The target was an anti-sigma factor antagonist from Amycolatopsis.

Target sequence: MSQPPGSLKLETTWPQDGLAVVVVGGDLDMLTAPRLRGVLDELLARSPKAIVVDLTSVEFLGSAGLAALMRAHEQAGDVRLRIVAPAREVHRAFTVTGLDEVLALYPTREAALTAV

Starting nanobody, numbered sequentially along the chain: QVQLQESGGGLVQAGGSLRLSCAASGHTSRLYLMGWFRQAPGKEREFVGAIKLKDGSTSYADSVKDRFTISRDNAKNTVYLEMNNLKPEDTAVYYCAATIGPLGLVEVEELYLYWGQGTQVTVSS

A model of the two together, with the target as the first chain:
């Protein structure tokens, strides 16, 4: 156990106009997923061309984290939501739930950024 | 946006039957799964059962298996919960829920994006 429940790190950057990157670290669970949802809601309200959610540093991805991403996808409209899920355990959370058929997953940040 | 509306709740004697309905409206074409949860007074909400809208396959909680049946009417975007041989412990508020995309974990309520307001079922002894 690397840290207490509720530990989450979020950083938003704009490497290009209209392209937001949210770097997520730590645990995405019932206690922390609301912060990610809030950041995504704020970004969606700005109507960017794309939002990249980089899960490279996520240690745990629970159902609440998946729900936050599903809701962002549902609300995205023309905004392209792209998920970087390189770690085997994190990627498996999407495949076990079948959400890899709904969400756009990328193995690296570079792949997600160049798909624009 | 999807709206769910339950109906059909009420008072019924133990051993009796009741049929609940859940009508979905709005942007329903993306719905994959609809299910039923229930919450008894003072208890956590629990999974009852679910149906995949595309192929009609169903899953049930062990406590209601063989007594409850979920079905669908594709033309009306409606699912039903037929409850037979009701027991006092089935007394609860029953919620309809729905979500998009295939789920391998149909019993996990956090993955359901849309919820109805609930309908009360009371089973008297």
């Amino acid at each position: 156990m690397s840290q207490p429940p509720g530990s989450l790190k979020l950083e938003t950057t704009w490497p290009q106009d209209g392209l937001a990157v949210v770097v997520v670290g730590g645990d995405l669970d019932m206690l922390t997923a609301p912060r990610l949802r809030g950041v995504l809601d704020e970004l969606l309200a700005r109507s960017p061309k794309a939002i990249v959610v980089d899960l490279t540093s996520v240690e745990f991805l629970g159902s609440a984290g998946l729900a936050a991403l599903m809701r962002a996808h549902e609300q995205a409209g023309d905004v392209r939501l792209r998920i970087v899920a390189p770690a085997r355990e994190v990627h498996r959370a999407f495949t076990v739930t079948g959400l890899d058929e709904v969400l756009a997953l990328y193995p690296t940040r570079e792949a997600a950024l160049t798909a624009v | 946006q999807v709206q769910l509306q339950e109906s059909g709740g009420g008072l019924v004697q133990a051993g009796g039957s009741l049929r609940l309905s859940c009508a979905a409206s709005g942007h329903t074409s993306r719905l994959y799964l609809m299910g039923w949860f229930r919450q008894a007074p003072g208890k956590e909400r629990e999974f009852v059962g679910a149906i995949k809208l595309k192929d009609g396959s169903t899953s049930y909680a062990d406590s209601v298996k063989d007594r409850f049946t979920i079905s669908r009417d594709n033309a009306k975007n409606t699912v039903y919960l037929e409850m037979n041989n009701l027991k006092p412990e089935d007394t609860a508020v029953y919620y309809c829920a729905a979500t998009i995309g295939p789920l391998g974990l149909v019993e996990v309520e956090e993955l359901y994006l849309y919820w109805g307001q609930g309908t009360q079922v009371t089973v008297s002894s």

All structures and binding outcomes described here were computed, and none was measured.

The first trial combined p.Gly101Leu + p.Tyr114Ile, both in the binder's CDR3 loop. Gly101 had only grazed the target's Val102, while Tyr114 had packed against and hydrogen-bonded to the target's Glu74. Predicted engagement fell sharply relative to the starting design, which remained the working design. The variant had no reliable pose, so its contacts could not be read. Crowding at 101 or loss of the aromatic ring at 114 might have been responsible.

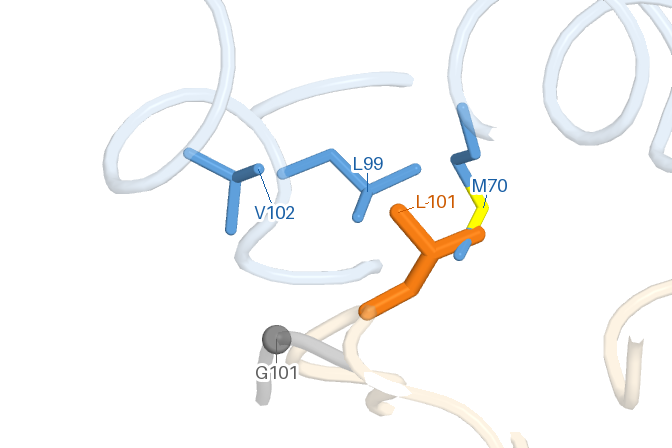
The p.Gly101Leu replacement, laid onto the earlier pose near target Met70, Leu99 and Val102, with the old side chain gray, the new one orange and target residues blue. The close-ups each come from a single predicted structure, whose polar contacts are dashed; some don't hold up in repeat predictions, and the text doesn't count them.

Trial 2 made p.Leu113Pro in CDR3. Leu113 had rested on the target's helical Met70 and Arg71, and its backbone had hydrogen-bonded to Arg71. The binder's predicted affinity dropped steeply, and no dependable pose emerged. Proline restricts the backbone, lacks an amide hydrogen and has less reach than leucine, so it could have disturbed both kinds of contact.

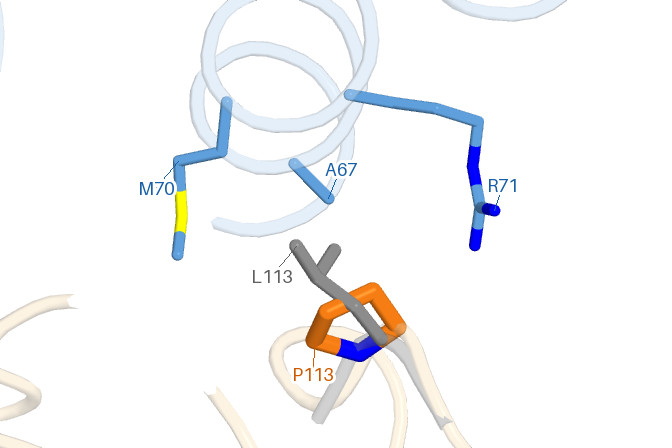
The p.Leu113Pro variant, laid onto the earlier pose near target Ala67, Met70 and Arg71.

Trial 3 tried p.Leu113Trp, changing the same contact with the target's Met70 and Arg71. Of the two, the working design was predicted to be much the better binder. The variant could not be placed with confidence. Tryptophan is hydrophobic and keeps an ordinary backbone, so its failure suggested that the site also selected for size and shape.

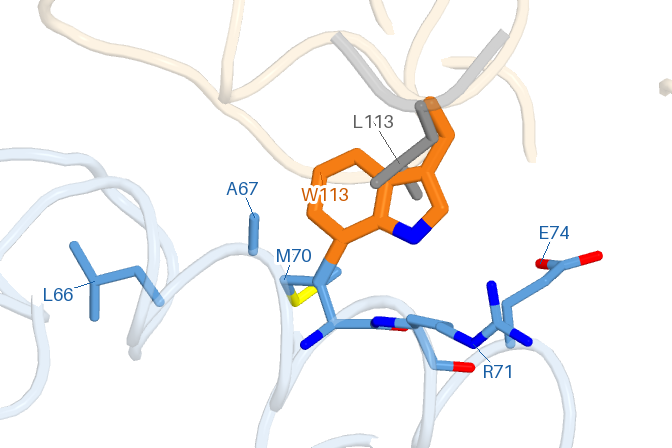
The p.Leu113Trp replacement with target Leu66, Ala67, Met70, Arg71 and Glu74.

Trial 4 paired p.Gly104Ile + p.Leu113Met in CDR3. Gly104 had formed a backbone-to-backbone hydrogen bond with the target's Thr97, and Leu113 had lain against target Met70 and Arg71. The variant's modelled grip was far looser, again without a trustworthy pose. Methionine may have fitted less snugly than leucine, or the β-branched isoleucine may have strained the loop, but their effects could not be separated.

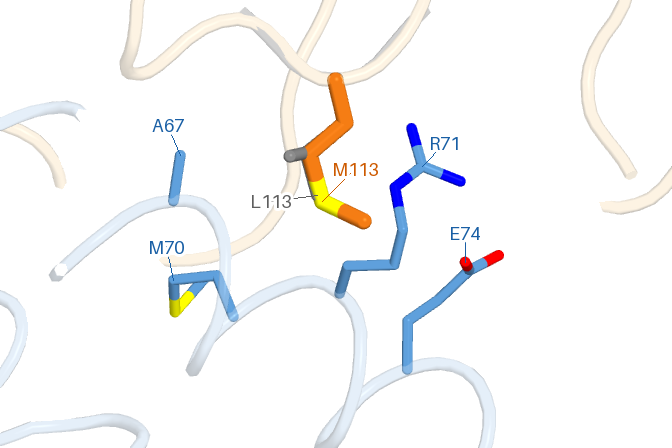
The p.Leu113Met replacement with target Ala67, Met70, Arg71 and Glu74.

Trial 5 made p.Tyr114Phe, removing the hydroxyl from a residue that had both hydrogen-bonded to and packed on the target's Glu74. The predictions suggested that the variant might well bind just as before, and the working design was kept. Phe114 still lay against Glu74 without the hydrogen bond, which implied that the bond added little.

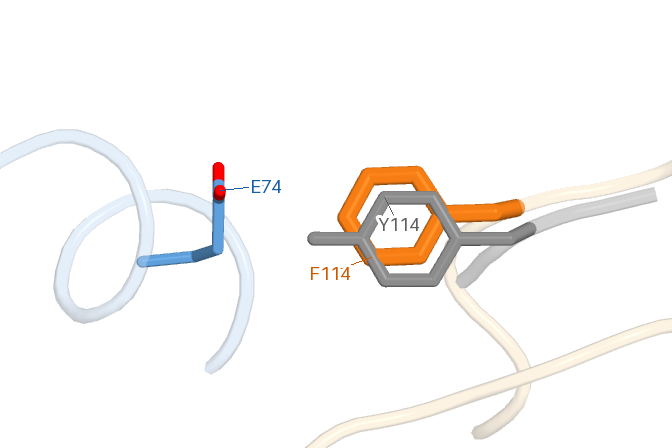
The p.Tyr114Phe replacement beside target Glu74.

Trial 6 combined p.Tyr32Arg + p.Gly101Ala. Tyr32, in CDR1, had made no lasting contact with the target, and Gly101 had just brushed target Val102. The variant was predicted to outperform the working design, and both replacements were carried forward. Arg32 made no lasting contact either, but Ala101 packed on the target's Leu99, and binder Ile100 gained packing on target Val102. The backbone hydrogen bond to target Thr97 passed from binder Gly104 to Leu103, while Gly104 bonded to the backbone of target Val96. Binder Tyr114 lost its packing on target Glu74. The new methyl group plausibly seated the loop better, although this trial could not exclude a contribution from Arg32.

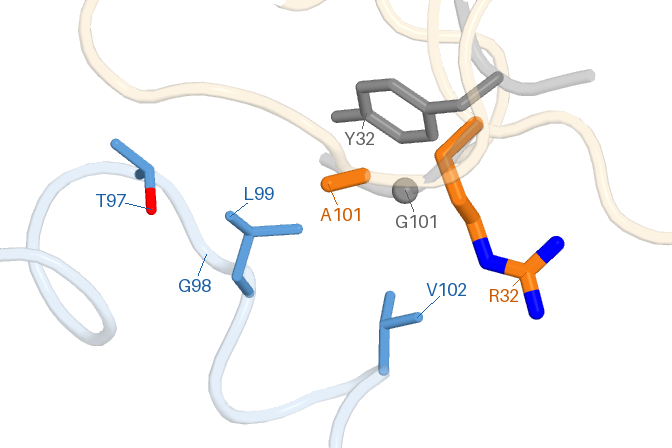
The p.Gly101Ala and p.Tyr32Arg replacements, with target Thr97, Gly98, Leu99 and Val102.

Trial 7 introduced p.Ile100Lys in CDR3, where Ile100 had packed against the target's Glu74 and Val102. The effect on predicted engagement was a large reduction. Lys100 formed a salt bridge with Glu74, but the binder's Arg30 lost its own bridge to that residue, and the backbone bonds from binder Leu103 and Gly104 to target Thr97 and Val96 disappeared. The lysine had apparently traded one salt bridge for another while giving up hydrophobic packing that helped position the loop.

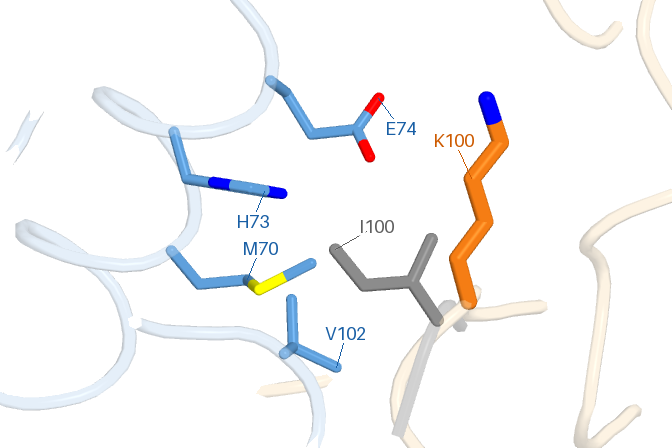
The p.Ile100Lys replacement with target Met70, His73, Glu74 and Val102.

Trial 8 repeated p.Tyr114Phe in the new working design, where Tyr114 held the target's Glu74 through a hydrogen bond alone. Computed affinity stayed about where it was, and tyrosine was retained. Phe114 packed on Glu74 instead, so either aromatic residue seemed adequate here.

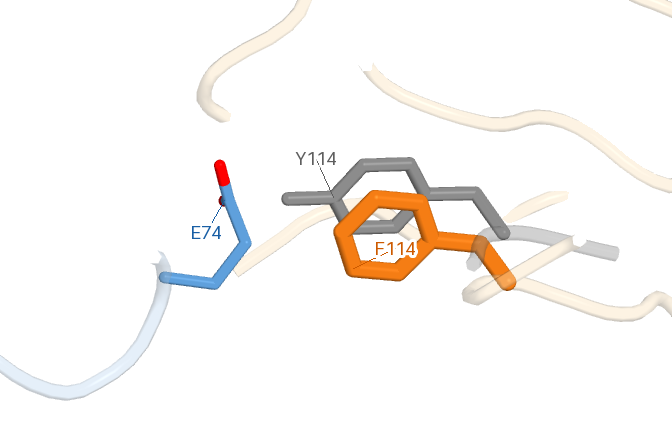
The p.Tyr114Phe replacement next to target Glu74.

Trial 9 made p.Glu107Gly at a CDR3 position that had no persistent contact with the target. Of the two designs, the variant was the better predicted binder, and it became the working design. Gly107 had no persistent contact either, so the interface did not explain the gain. Glycine may have let the loop turn more easily, or removing a charge may have helped.

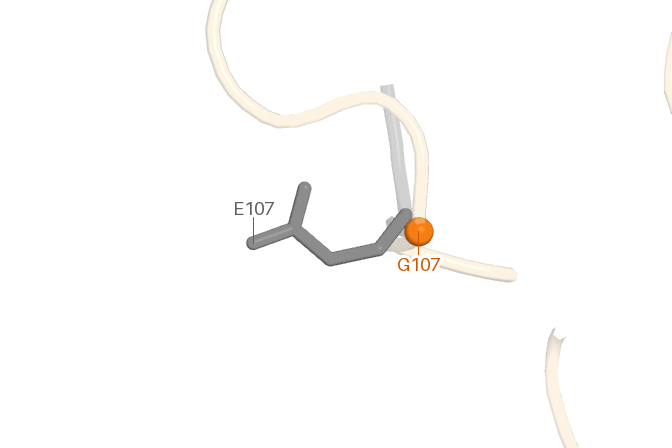
The p.Glu107Gly replacement, with no target residue close enough to be drawn.

Trial 10 made p.Val108Asp in CDR3, where Val108 had only skimmed the target's helical Ser63. The variant's predicted grip was tighter than before, and the replacement was kept. Asp108 hydrogen-bonded to Ser63, binder Glu110 gained packing on that serine, and binder Leu103 settled against target Thr97 and Gly98. A carboxylate can accept a hydrogen bond from a serine hydroxyl, as valine cannot, and this probably steadied the surrounding loop.

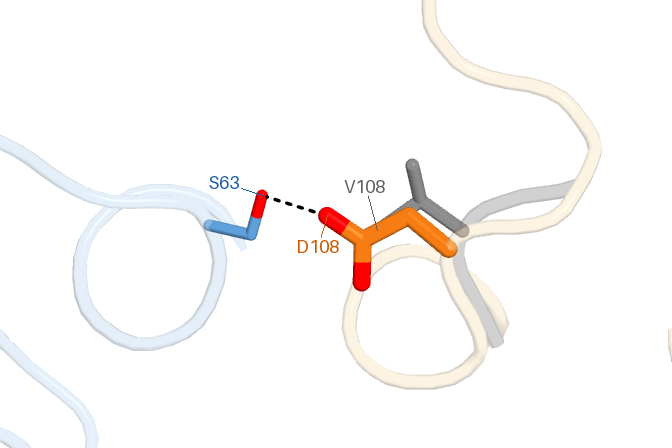
The p.Val108Asp replacement beside target Ser63.

Trial 11 joined p.Arg30Lys + p.Ala101Ser. Arg30, in CDR1, had formed a salt bridge with the target's Glu74, and Ala101 had packed on target Leu99. The variant was expected to bind less avidly and was set aside. Lys30 kept the bridge and packed on Glu74, while Ser101 stayed against Leu99 and added a hydrogen bond to the backbone of target Thr97. These contacts gave no clear reason for the decline. Placing a hydroxyl against a hydrophobic surface may have cost more than the bond repaid, but neither replacement was tested alone.

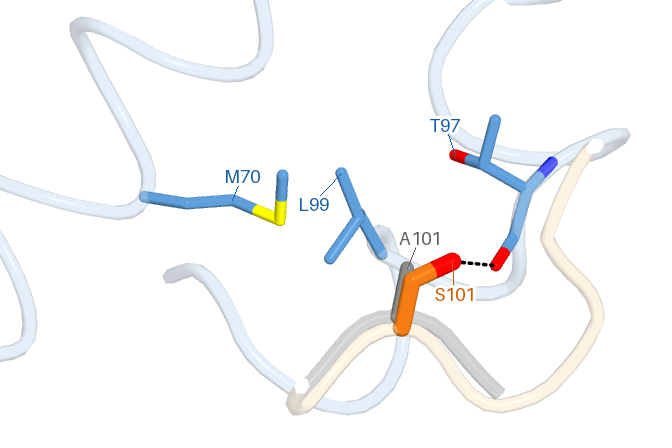
The p.Ala101Ser replacement with target Met70, Thr97 and Leu99.

Trial 12 made p.Arg30Val, again at the binder residue that had bridged to the target's Glu74. The variant roughly matched the working design in predicted binding, and arginine stayed. Val30 simply packed against Glu74. The salt bridge therefore seemed dispensable, perhaps because water competed for both charges.

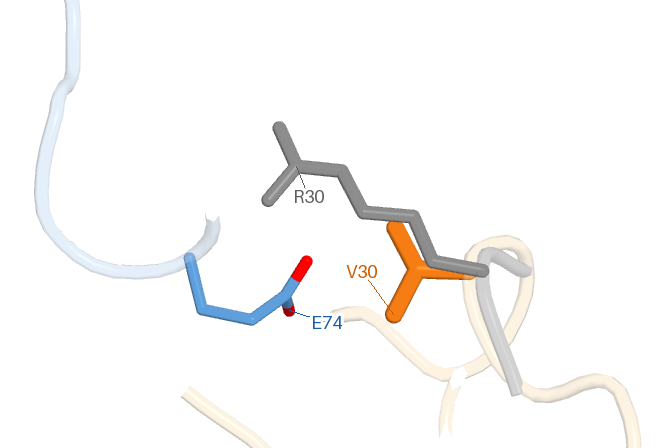
The p.Arg30Val replacement beside target Glu74.

Trial 13 made p.Tyr112Leu in CDR3, where Tyr112 had made only glancing contact with the target's Arg71. Modelled engagement was reduced relative to the working design. Leu112 had no stable target contact, and the backbone bond between binder Gly104 and target Val96 was lost. That change elsewhere in the loop suggested that the tyrosine helped maintain the shape of CDR3.

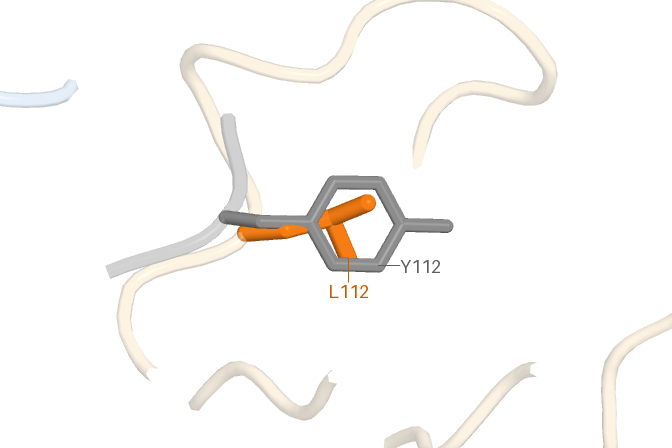
The p.Tyr112Leu replacement, with no target residue near enough to be shown.

Trial 14 combined p.Ala101Leu + p.Leu103Thr. Ala101 had rested on the target's Leu99, while Leu103 had packed on target Thr97 and Gly98 and shared a backbone hydrogen bond with Thr97. With this pair, predicted affinity fell. Leu101 touched both Thr97 and Leu99. Thr103 kept the backbone bond and added another hydrogen bond to the backbone of Thr97, but lost the leucine's packing. Binder Gly104 also lost its bond to target Val96. Excess bulk at 101, reduced hydrophobic cover at 103, or both could have accounted for the result.

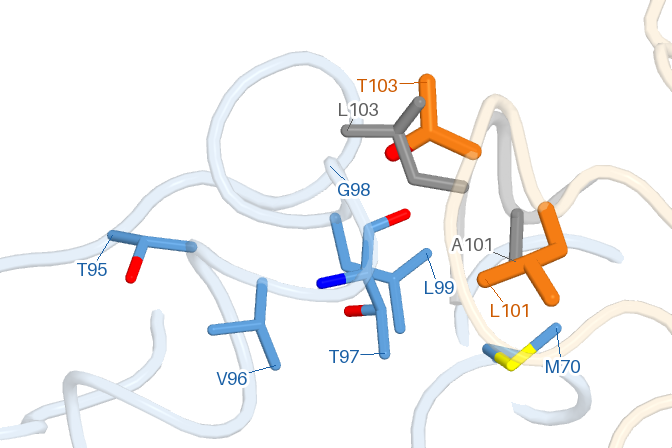
The p.Leu103Thr and p.Ala101Leu replacements with target Met70, Thr95, Val96, Thr97, Gly98 and Leu99.

Trial 15 made p.Ile100Val, shortening a side chain that by then packed on the target's Met70 and Glu74. The working design was predicted to be the better binder of the two. Val100 touched the same residues, so the contacts alone did not explain the difference. With one carbon fewer, it probably filled the space less completely.

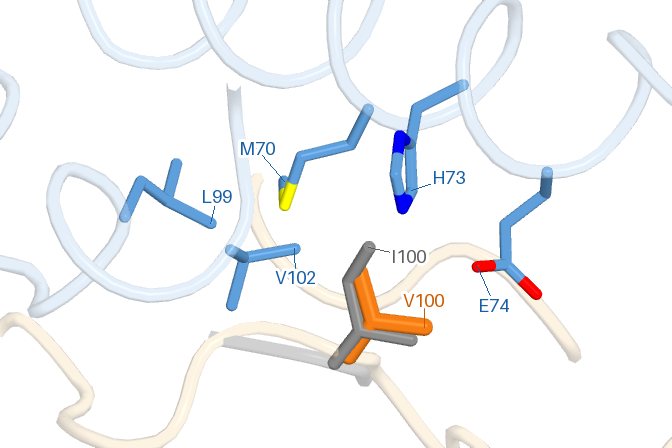
The p.Ile100Val replacement with target Met70, His73, Glu74, Leu99 and Val102.

Trial 16 made p.Ala101Gly, removing the methyl group that had lain against the target's Leu99. The computed grip was much looser than before. Gly101 scarcely reached target Met70 and Leu99, binder Leu103 lost its packing on target Thr97 and Gly98, and binder Gly104 lost its bond to target Val96. This single reversal isolated the value of alanine, which likely both filled a small space and stiffened the loop.

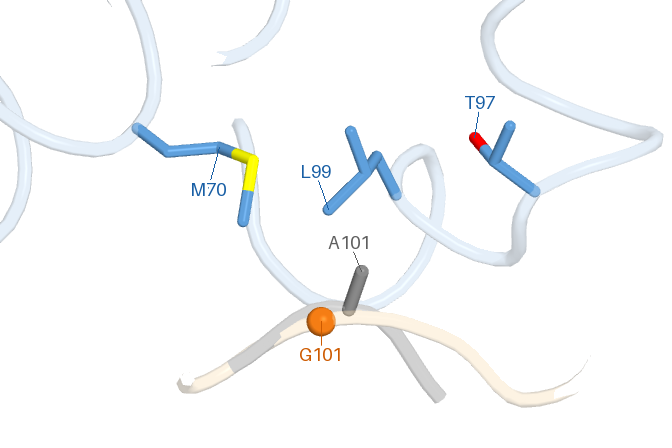
The p.Ala101Gly replacement with target Met70, Thr97 and Leu99.

Trial 17 made p.Gly104Phe, at the residue whose backbone had hydrogen-bonded to that of the target's Val96. The variant was predicted to bind more avidly and became the working design. Phe104 gave up that bond and had no consistent target contact, but the neighboring Leu105 gained packing on target Thr97. The benefit was probably indirect, through a change in loop shape, and the bond to Val96 appeared not to be essential.

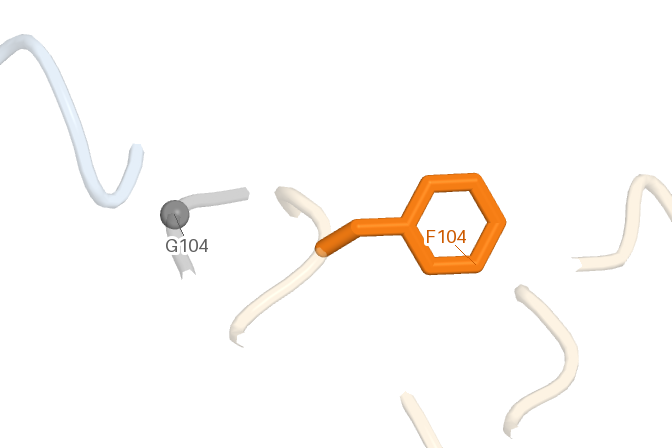
The p.Gly104Phe replacement, with the old binder laid onto the new pose and no target residue close enough to be drawn.

The best design overall carried p.Tyr32Arg + p.Gly101Ala + p.Gly104Phe + p.Glu107Gly + p.Val108Asp. It was predicted to bind far better than the starting nanobody, with a confidently modelled interface.

Final sequence: QVQLQESGGGLVQAGGSLRLSCAASGHTSRLRLMGWFRQAPGKEREFVGAIKLKDGSTSYADSVKDRFTISRDNAKNTVYLEMNNLKPEDTAVYYCAATIAPLFLVGDEELYLYWGQGTQVTVSS

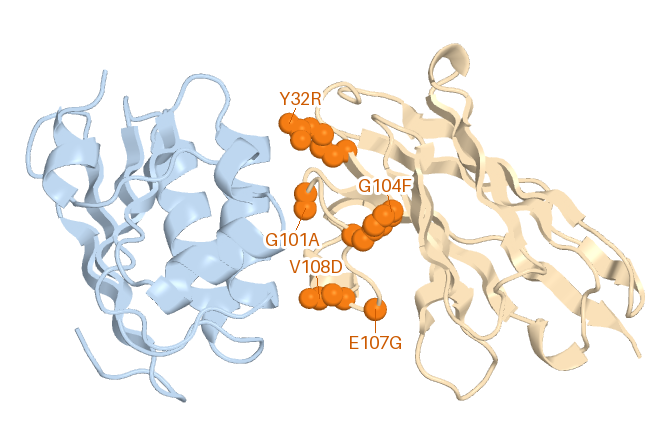
The whole final complex, with the target pale blue, the binder pale orange and side chains that differ from the start shown as orange spheres.

The predictions favored a binder whose CDR3 laid well-fitted hydrophobic side chains across a mostly helical target surface. Binder Ile100 covered target Met70, Glu74 and Val102, and Ala101 sat against target Leu99. Binder Pro102, Leu103 and Leu105 extended the packing over target Thr97, Gly98 and Val102, with Leu103 also making a backbone bond to Thr97. Binder Leu113 held target Met70 and Arg71, and Leu111 lay on target Ser63 and Leu66.

Among polar contacts, the predictions favored aspartate at binder position 108, facing target Ser63. Nearby, binder Glu110 packed on target Met30, Ser63 and Ala64 and bonded to the backbone of Ala64. Target Glu74 was less demanding, accepting arginine or valine at binder position 30 and tyrosine or phenylalanine at 114; the binder's framework Gln1 also bonded to its backbone. Glycine at 107, phenylalanine at 104 and tyrosine at 112 were preferred despite little direct contact, possibly because they shaped the loop.

The predictions disfavored lysine or the shorter valine at binder position 100, glycine at 101, leucine at 112, and proline or tryptophan at 113. Serine or leucine at 101, threonine at 103, isoleucine at 104 or 114, methionine at 113 and lysine at 30 fared poorly only in pairs, so their individual effects remained uncertain. Overall, the predictions favored preserving close hydrophobic fit over trading it for an extra hydrogen bond or salt bridge.